# Shaping a nanobody against acyl carrier protein

The binder in this tutorial covers a mostly helical surface of acyl carrier protein, where a small patch of leucine, valine and methionine lies among many acidic side chains. Every effect on binding described here comes from a computed assessment of a modelled structure, with nothing measured in the laboratory.

Target sequence: MFAIFSTFYKLTVSAGIGDFYRKEKNMSTIEERVKKIIVEQLGVKEDEVKNESSFVEDLGADSLDTVELVMALEEEFDTEIPDEEAEKITTVQSAIDYITANQ

Starting nanobody: DVQLVESGGGLVQPGGSLRLSCAASGDTSRIELMGWYRQAPGKQRELVATIRSSGKLKYADSVKGRFTISRDNAKNTVYLQMNSLRPEDTAVYYCNALLRLGPSKYRKYWGQGTLVTVSS

Predicted structure:
Amino acid sequence: MFAIFSTFYKLTVSAGIGDFYRKEKNMSTIEERVKKIIVEQLGVKEDEVKNESSFVEDLGADSLDTVELVMALEEEFDTEIPDEEAEKITTVQSAIDYITANQ
Amino acid sequence: DVQLVESGGGLVQPGGSLRLSCAASGDTSRIELMGWYRQAPGKQRELVATIRSSGKLKYADSVKGRFTISRDNAKNTVYLQMNSLRPEDTAVYYCNALLRLGPSKYRKYWGQGTLVTVSS
Repeated sequence: MFAIFSTFYKLTVSAGIGDFYRKEKNMSTIEERVKKIIVEQLGVKEDEVKNESSFVEDLGADSLDTVELVMALEEEFDTEIPDEEAEKITTVQSAIDYITANQ
Repeated sequence: DVQLVESGGGLVQPGGSLRLSCAASGDTSRIELMGWYRQAPGKQRELVATIRSSGKLKYADSVKGRFTISRDNAKNTVYLQMNSLRPEDTAVYYCNALLRLGPSKYRKYWGQGTLVTVSS
């Protein structure tokens, strides 16, 4: 019998995971919350927000919008994003990656 | 450096009104955005309203139609007029400013916060 905790961790990074337990818990929480903030902060439609979307180039944000977006992410996830790291948060995926790595 | 000083918080009954002020001092010429955030006990801090130097406004959905943000450029002061207050508006309200340092670089400043309590 394998440890459930170890199984959860493996499932969150495994490709092709359709497992009810892992996908519903991890992906829907962080990715959905990040995308909701982006929709609200940038005033875009939910279906316009793709993981590869650039805030400036694809979603119509200006530089001030991206600063406000980073601030909203810090508040939602109760974290501080150093300026050097915030400069790298330029796409939807980069925001998801940062939050996932810094919980 | 910029300093932000909030005032105007207090105790008010449901349905009442209150006006918050945030006076900016110091190197204020590069401020491009000022705004209000709030944090209720046990909750995450959330955006309430912002005003850009251009005059562009943004409001949280929860306060639209009840709160109005405005700016007096001569005094470098931003106001939040809060009408039709509800118990869920109870929070510490923080003033925020973003100063432009370069084409895509900003520095954030926060005030000390002012407590608003909406209670019978």

Residues are numbered sequentially along each chain, without an antibody numbering scheme. The nanobody has three variable loops, CDR1 to CDR3, on a supporting framework. Each mutant is made from the reference, the best design so far, and compared with it.

## CDR2 and CDR1

What happens when the binder's Arg52, in CDR2, changes to Tyr?

Prediction: The mutant scores about level with the reference, so Arg52 stays. Arginine forms salt bridges with the target's Asp62, Asp65 and Glu68 and rests against its Leu64. Tyrosine gives up the charge but keeps the Leu64 contact and hydrogen bonds to Asp65, while the binder's Glu32 also reaches Leu64. These contacts may make up for the lost salt bridges in this setting.

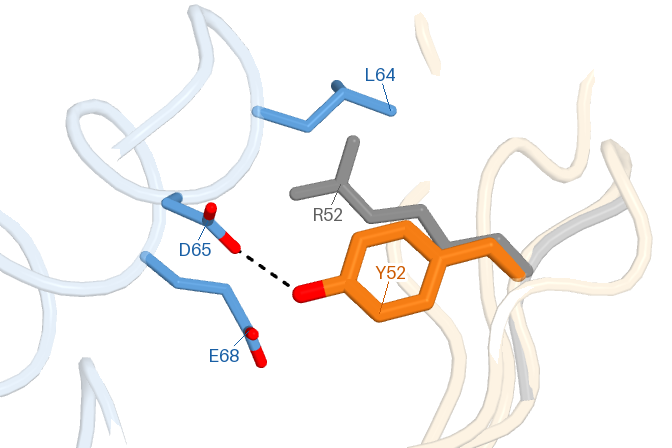
Arg52 to Tyr, with the old binder laid onto the new pose, showing the old side chain in gray, the new one in orange and the target's Leu64, Asp65 and Glu68 in blue. Each close-up shows one of several predicted models, with close polar atoms joined by dashes; a bond that most other predictions lack is treated as absent in the text.

How does the binder respond to Ser29 to Phe, in CDR1?

Prediction: Predicted affinity is essentially unchanged, and Ser29 remains. Neither side chain makes lasting contact with the target, so the large ring probably has no surface to bury itself against.

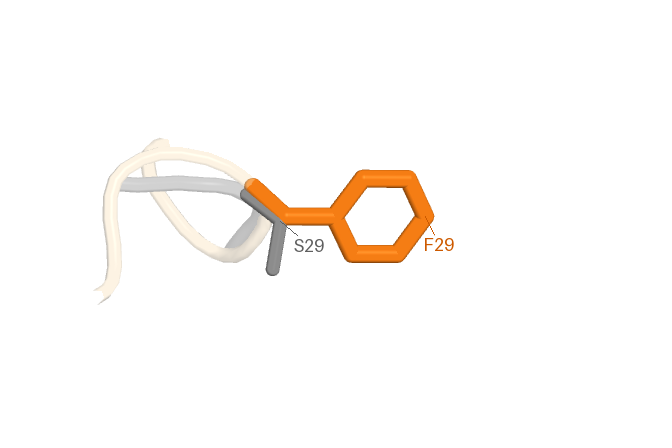
Ser29 to Phe, with no target residue near enough to draw.

## Around the target's Ser63, Leu64 and Glu68

What does Tyr106 to Phe do in the binder's CDR3?

Prediction: Predicted affinity rises, and this mutant becomes the reference. Both rings lie against the target's Ser63, Leu64 and Val67. Removing the hydroxyl removes a hydrogen bond to Ser63, but the backbone of the binder's Pro103 now makes one instead. The ring seems to be the useful part, with the polar role easily passed to a neighbour.

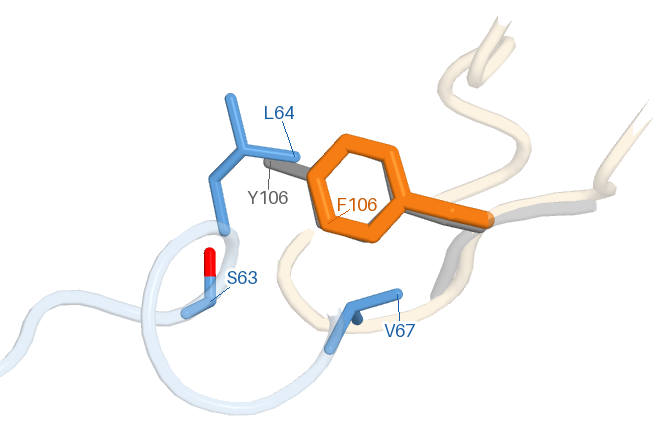
Tyr106 to Phe beside the target's Ser63, Leu64 and Val67.

What follows from Thr50 to Met in the binder's CDR2?

Prediction: The predicted effect is negative, and Thr50 stays. Threonine only grazes the target's Glu68, whereas methionine presses against it. Some contacts appear elsewhere, but the binder's Arg45 loses its salt bridge to the target's Glu75. A nonpolar chain beside a carboxylate may be a poor return for that disturbance.

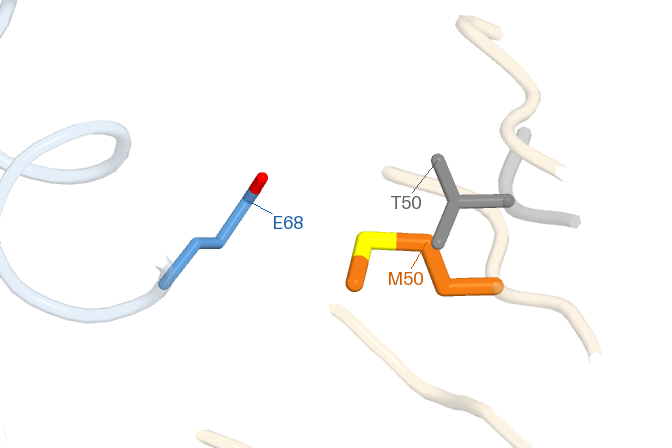
Thr50 to Met next to the target's Glu68.

How does Lys58 to Tyr, also in CDR2, compare?

Prediction: It scores far below the reference and is dropped. The binder's lysine pairs with the target's Glu68 and hydrogen bonds to the backbone of its Gln41. The mutant cannot be placed reliably on the target, so its contacts are unknown, but losing a positive charge beside Glu68 is a plausible cause.

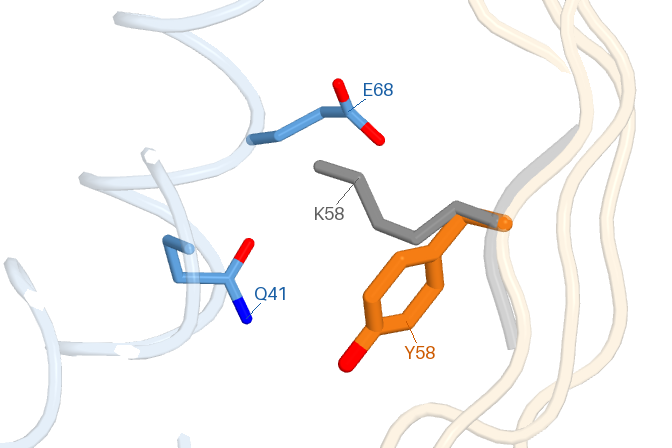
Lys58 to Tyr, laid onto the earlier design's pose, with the target's Gln41 and Glu68.

What is the effect of changing the binder's Arg52 to Val?

Prediction: Predicted affinity falls, so arginine is retained. Valine still touches the target's Leu64, but the salt bridges to its Asp62, Asp65 and Glu68 disappear. Unlike tyrosine, valine can offer these acids no hydrogen bond, which may explain the difference.

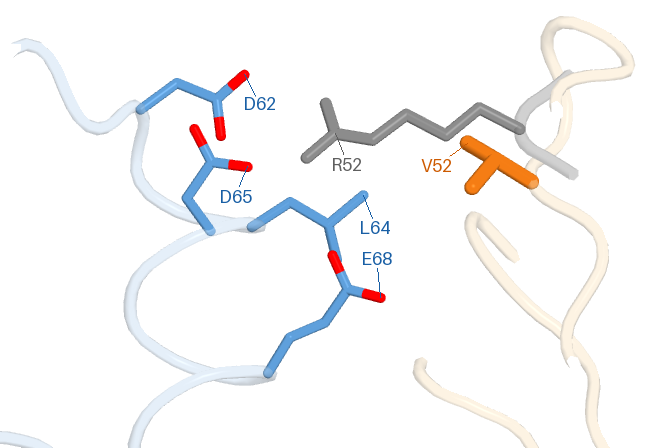
Arg52 to Val among the target's Asp62, Leu64, Asp65 and Glu68.

## The target's hydrophobic patch

Where does Leu98 to Gly, in CDR3, leave the binder?

Prediction: The predicted effect is strongly negative, and Leu98 stays. Leucine spans the target's Leu64, Val67 and Met71. With glycine, no dependable binding arrangement emerges. Deleting the side chain probably leaves a hollow over this nonpolar patch and may also loosen the loop.

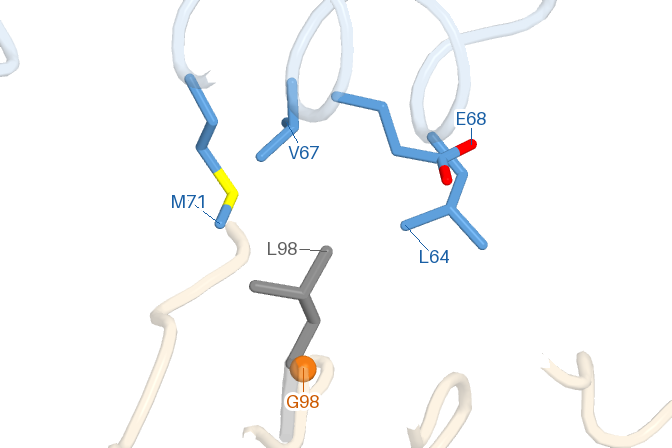
Leu98 to Gly, laid onto the earlier design's pose, with the target's Leu64, Val67, Glu68 and Met71.

What about Leu33 to His in the binder's CDR1?

Prediction: This mutant scores below the reference and is set aside. Histidine touches the target's Leu64 and Glu68, as leucine does, and adds a hydrogen bond to Glu68. The contacts alone do not explain the decline, though taking a polar ring out of water may cost more than the bond repays.

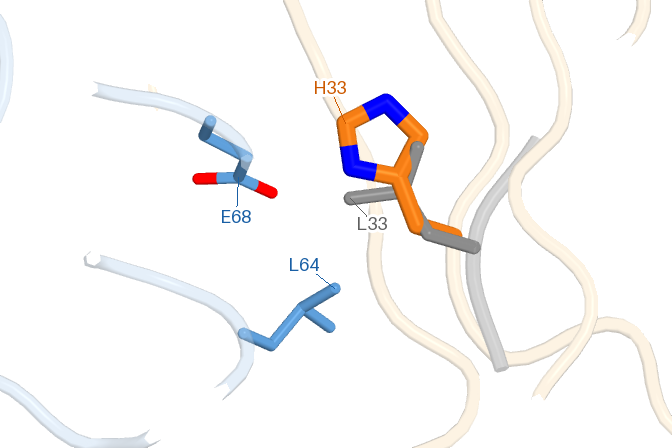
Leu33 to His near the target's Leu64 and Glu68.

## CDR3 and the helix bearing the target's Glu87

What happens with Lys105 to Leu in the binder's CDR3?

Prediction: The mutant scores above the reference and replaces it. Lys105 pairs with the target's Glu87 in the starting design, but has no stable partner once Phe106 is present. Leucine settles against the target's Asp83, Glu84 and Glu87, and the binder's Arg107 gains salt bridges to Asp83 and Glu84. Some contacts fade, including that of the binder's Leu33 with the target's Leu64. Even acidic side chains have carbon stems, and leucine may use these to seat the loop where Arg107 can supply the charge.

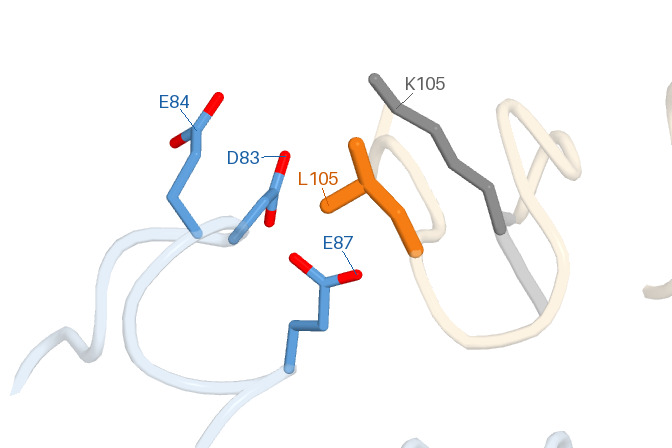
Lys105 to Leu alongside the target's Asp83, Glu84 and Glu87.

How does the neighbouring binder change, Ser104 to Thr, fare?

Prediction: The predicted effect is positive, and Thr104 joins Leu105 and Phe106 in the reference. Serine hardly reaches the target's Glu87, while threonine both leans on it and hydrogen bonds to it. The added methyl group may provide contact surface and help orient the hydroxyl.

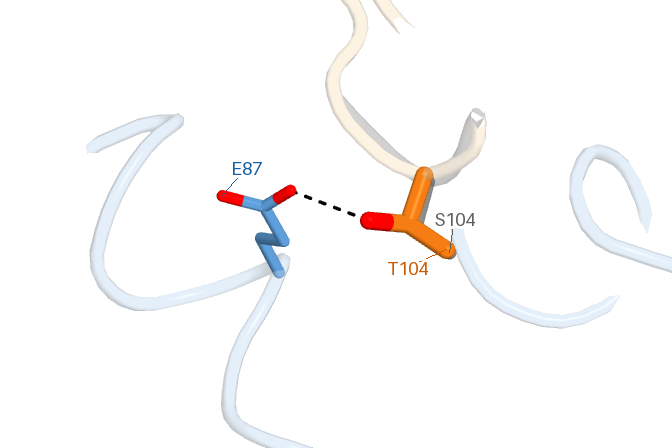
Ser104 to Thr with the target's Glu87.

## Along the helix from the target's Leu64 to Met71

What does Leu33 to Asn do in the binder's CDR1?

Prediction: Predicted affinity falls sharply, and Leu33 remains. In this reference, leucine lies against the target's Glu68. Asparagine hydrogen bonds to that residue and touches the target's Leu64, but the binder's Arg52 loses its salt bridge to Glu68, and its Thr104 loses the hydrogen bond to the target's Glu87. Histidine and asparagine both bond to Glu68 and both score lower, suggesting that a nonpolar side chain suits this position better.

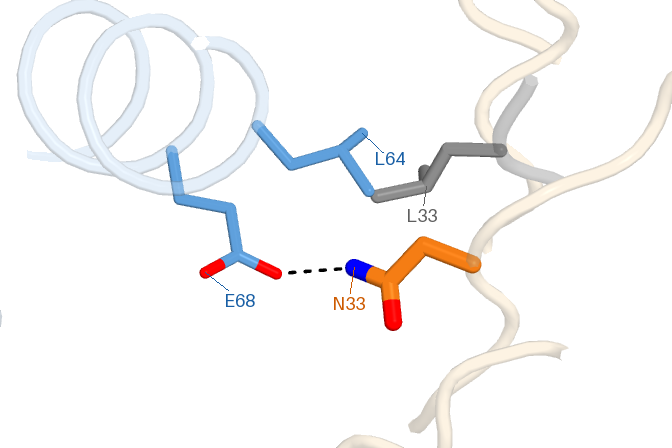
Leu33 to Asn beside the target's Leu64 and Glu68.

What comes of Asn96 to Asp at the base of the binder's CDR3?

Prediction: It scores far below the reference and is discarded. Asparagine brushes the target's Met71, whereas aspartate finds no lasting contact and the whole binder shifts. The binder's Tyr37 leaves Met71, and its Glu46 ends up near the target's like-charged Glu40. An extra negative charge is probably unwelcome against so acidic a surface, even with little change in side-chain size.

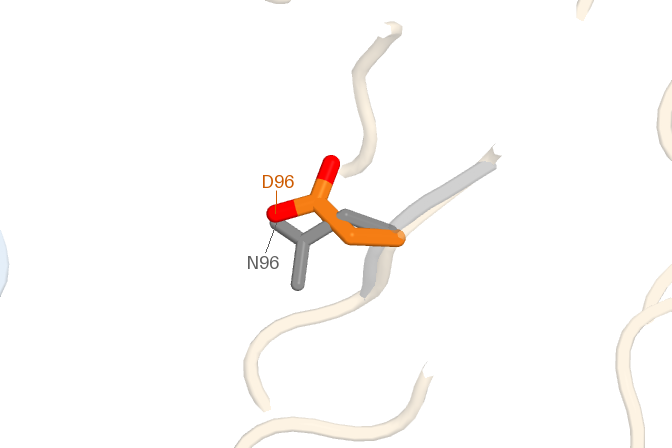
Asn96 to Asp, with the old binder laid onto the new pose and no target residue near enough to draw.

## The target's Asp62 loop and the adjoining helix

How does the binder do with Arg52 to Thr?

Prediction: The predicted effect is large and negative, so Arg52 stays. Threonine keeps contact with the target's Leu64 but replaces none of the bridges to its Asp62, Asp65 and Glu68. The binder's Lys56 picks up Asp65, apparently too little to compensate, and its Thr104 parts from the target's Glu87.

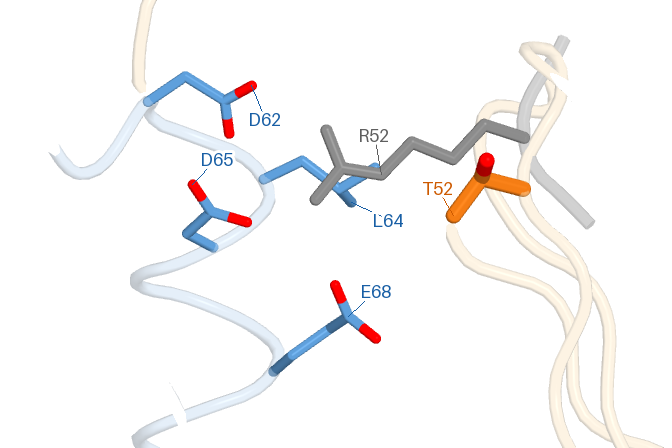
Arg52 to Thr among the target's Asp62, Leu64, Asp65 and Glu68.

What does Arg52 to Tyr do in the current reference?

Prediction: This time predicted affinity falls steeply, and the change is not kept. In place of arginine's salt bridges, tyrosine touches and hydrogen bonds to the target's Glu68, rather than the Leu64 and Asp65 it meets in the starting design. The binder's Arg100 and Thr104 also lose their hydrogen bonds to the target's Ser63 and Glu87, respectively. The revised CDR3 may rely on a placement that Arg52 maintains, so a change that is neutral in one design need not be neutral in another.

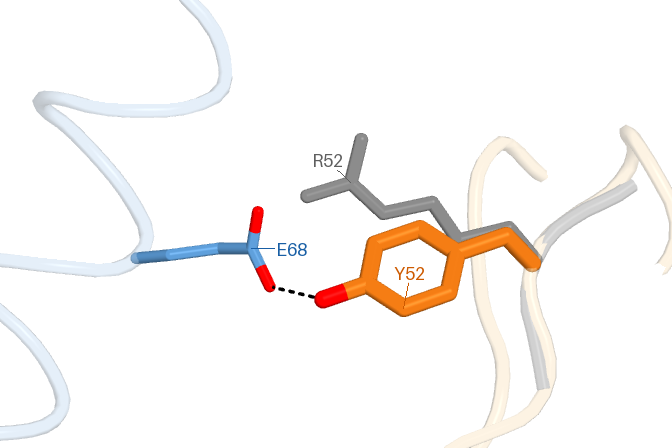
Arg52 to Tyr near the target's Glu68, with the old binder laid onto the new pose.

What is the result of Arg100 to Val in the binder's CDR3?

Prediction: The mutant scores far below the reference, leaving Arg100 in place. Arginine hydrogen bonds to the target's Ser63, while valine only skims its Leu64. The binder's Thr104 and Leu105 also lose hold of the target's Glu87 and Asp83, respectively, suggesting that Arg100 helps position the loop.

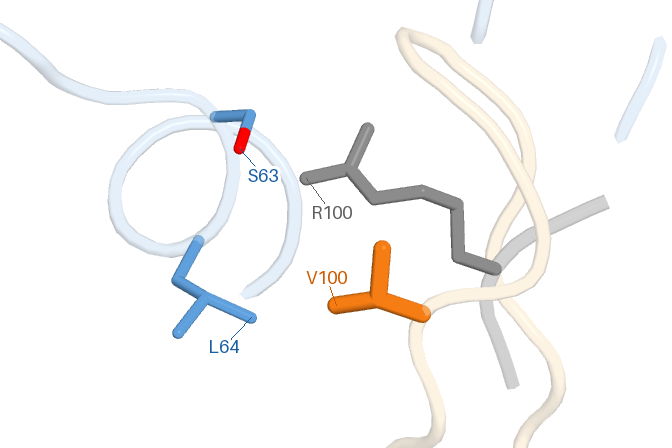
Arg100 to Val beside the target's Ser63 and Leu64.

Where does Arg52 to His leave the binder?

Prediction: Predicted affinity falls a long way, and the reference is unchanged. Histidine makes only glancing contact with the target's Leu64 and no salt bridge to its Asp62, Asp65 or Glu68. Shorter than arginine and mostly uncharged at neutral pH, it probably lacks both the reach and the charge for this cluster.

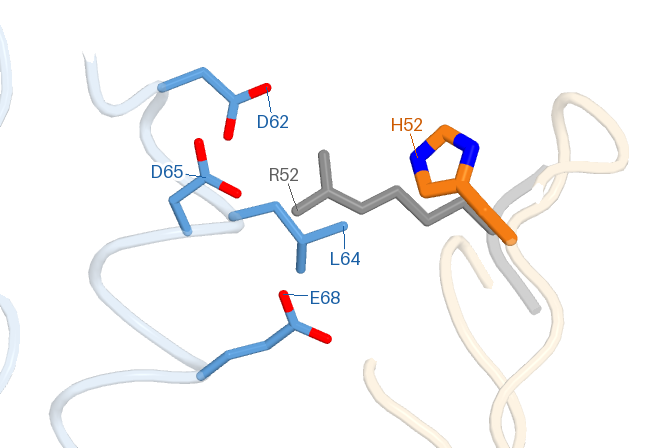
Arg52 to His with the target's Asp62, Leu64, Asp65 and Glu68.

How does Phe106 to Leu, in the binder's CDR3, compare?

Prediction: The predicted effect is negative, and Phe106 stays. Leucine meets the same target residues, Ser63, Leu64 and Val67, but the binder's Leu33 and Arg52 both lose contact with the target's Glu68. The broader, flatter ring may fill this site in a way that keeps the other loops seated.

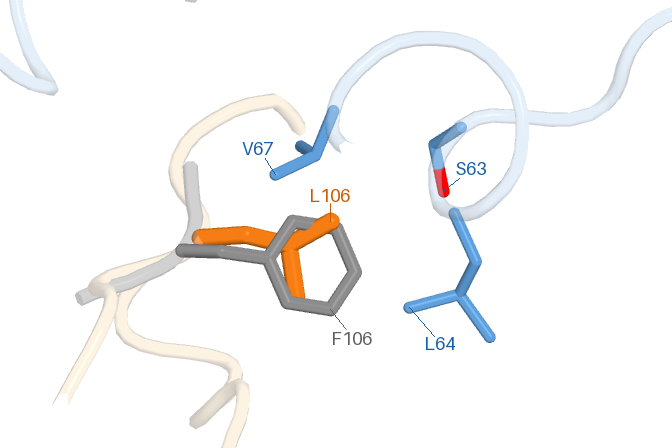
Phe106 to Leu next to the target's Ser63, Leu64 and Val67.

## The whole interface

The best design combines Ser104 to Thr, Lys105 to Leu and Tyr106 to Phe. It scores far above the starting nanobody, and its interface is modelled with confidence.

Final nanobody: DVQLVESGGGLVQPGGSLRLSCAASGDTSRIELMGWYRQAPGKQRELVATIRSSGKLKYADSVKGRFTISRDNAKNTVYLQMNSLRPEDTAVYYCNALLRLGPTLFRKYWGQGTLVTVSS

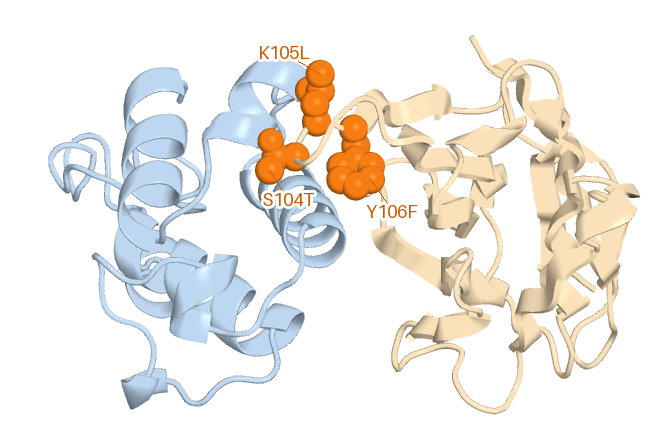
The final complex, with the target in pale blue, the binder in pale orange and the side chains that differ from the start as orange spheres.

The predictions favor nonpolar cover for the target's Leu64, Val67 and Met71. The binder's Leu98 and Phe106 provide it, with phenylalanine preferred to tyrosine or leucine at 106. Framework residues Tyr37 and Trp110 also touch Met71, though no mutant tests them.

Around that patch, the predictions favor positive binder side chains: Arg52 for the target's Asp62, Asp65 and Glu68, Lys58 for its Glu68, and Arg100 as a hydrogen-bond partner for its Ser63. Against the target's Asp83, Glu84 and Glu87, they favor close packing from the binder's Thr104 and Leu105, with a hydroxyl at 104 and the charge coming from Arg107.

The binder changes to avoid, by these predictions, are removing the charge at 52, 58 or 100, adding an acid at 96, stripping the side chain from 98, and putting methionine at 50. Position 33 is best left as leucine, even when a polar replacement offers a new hydrogen bond.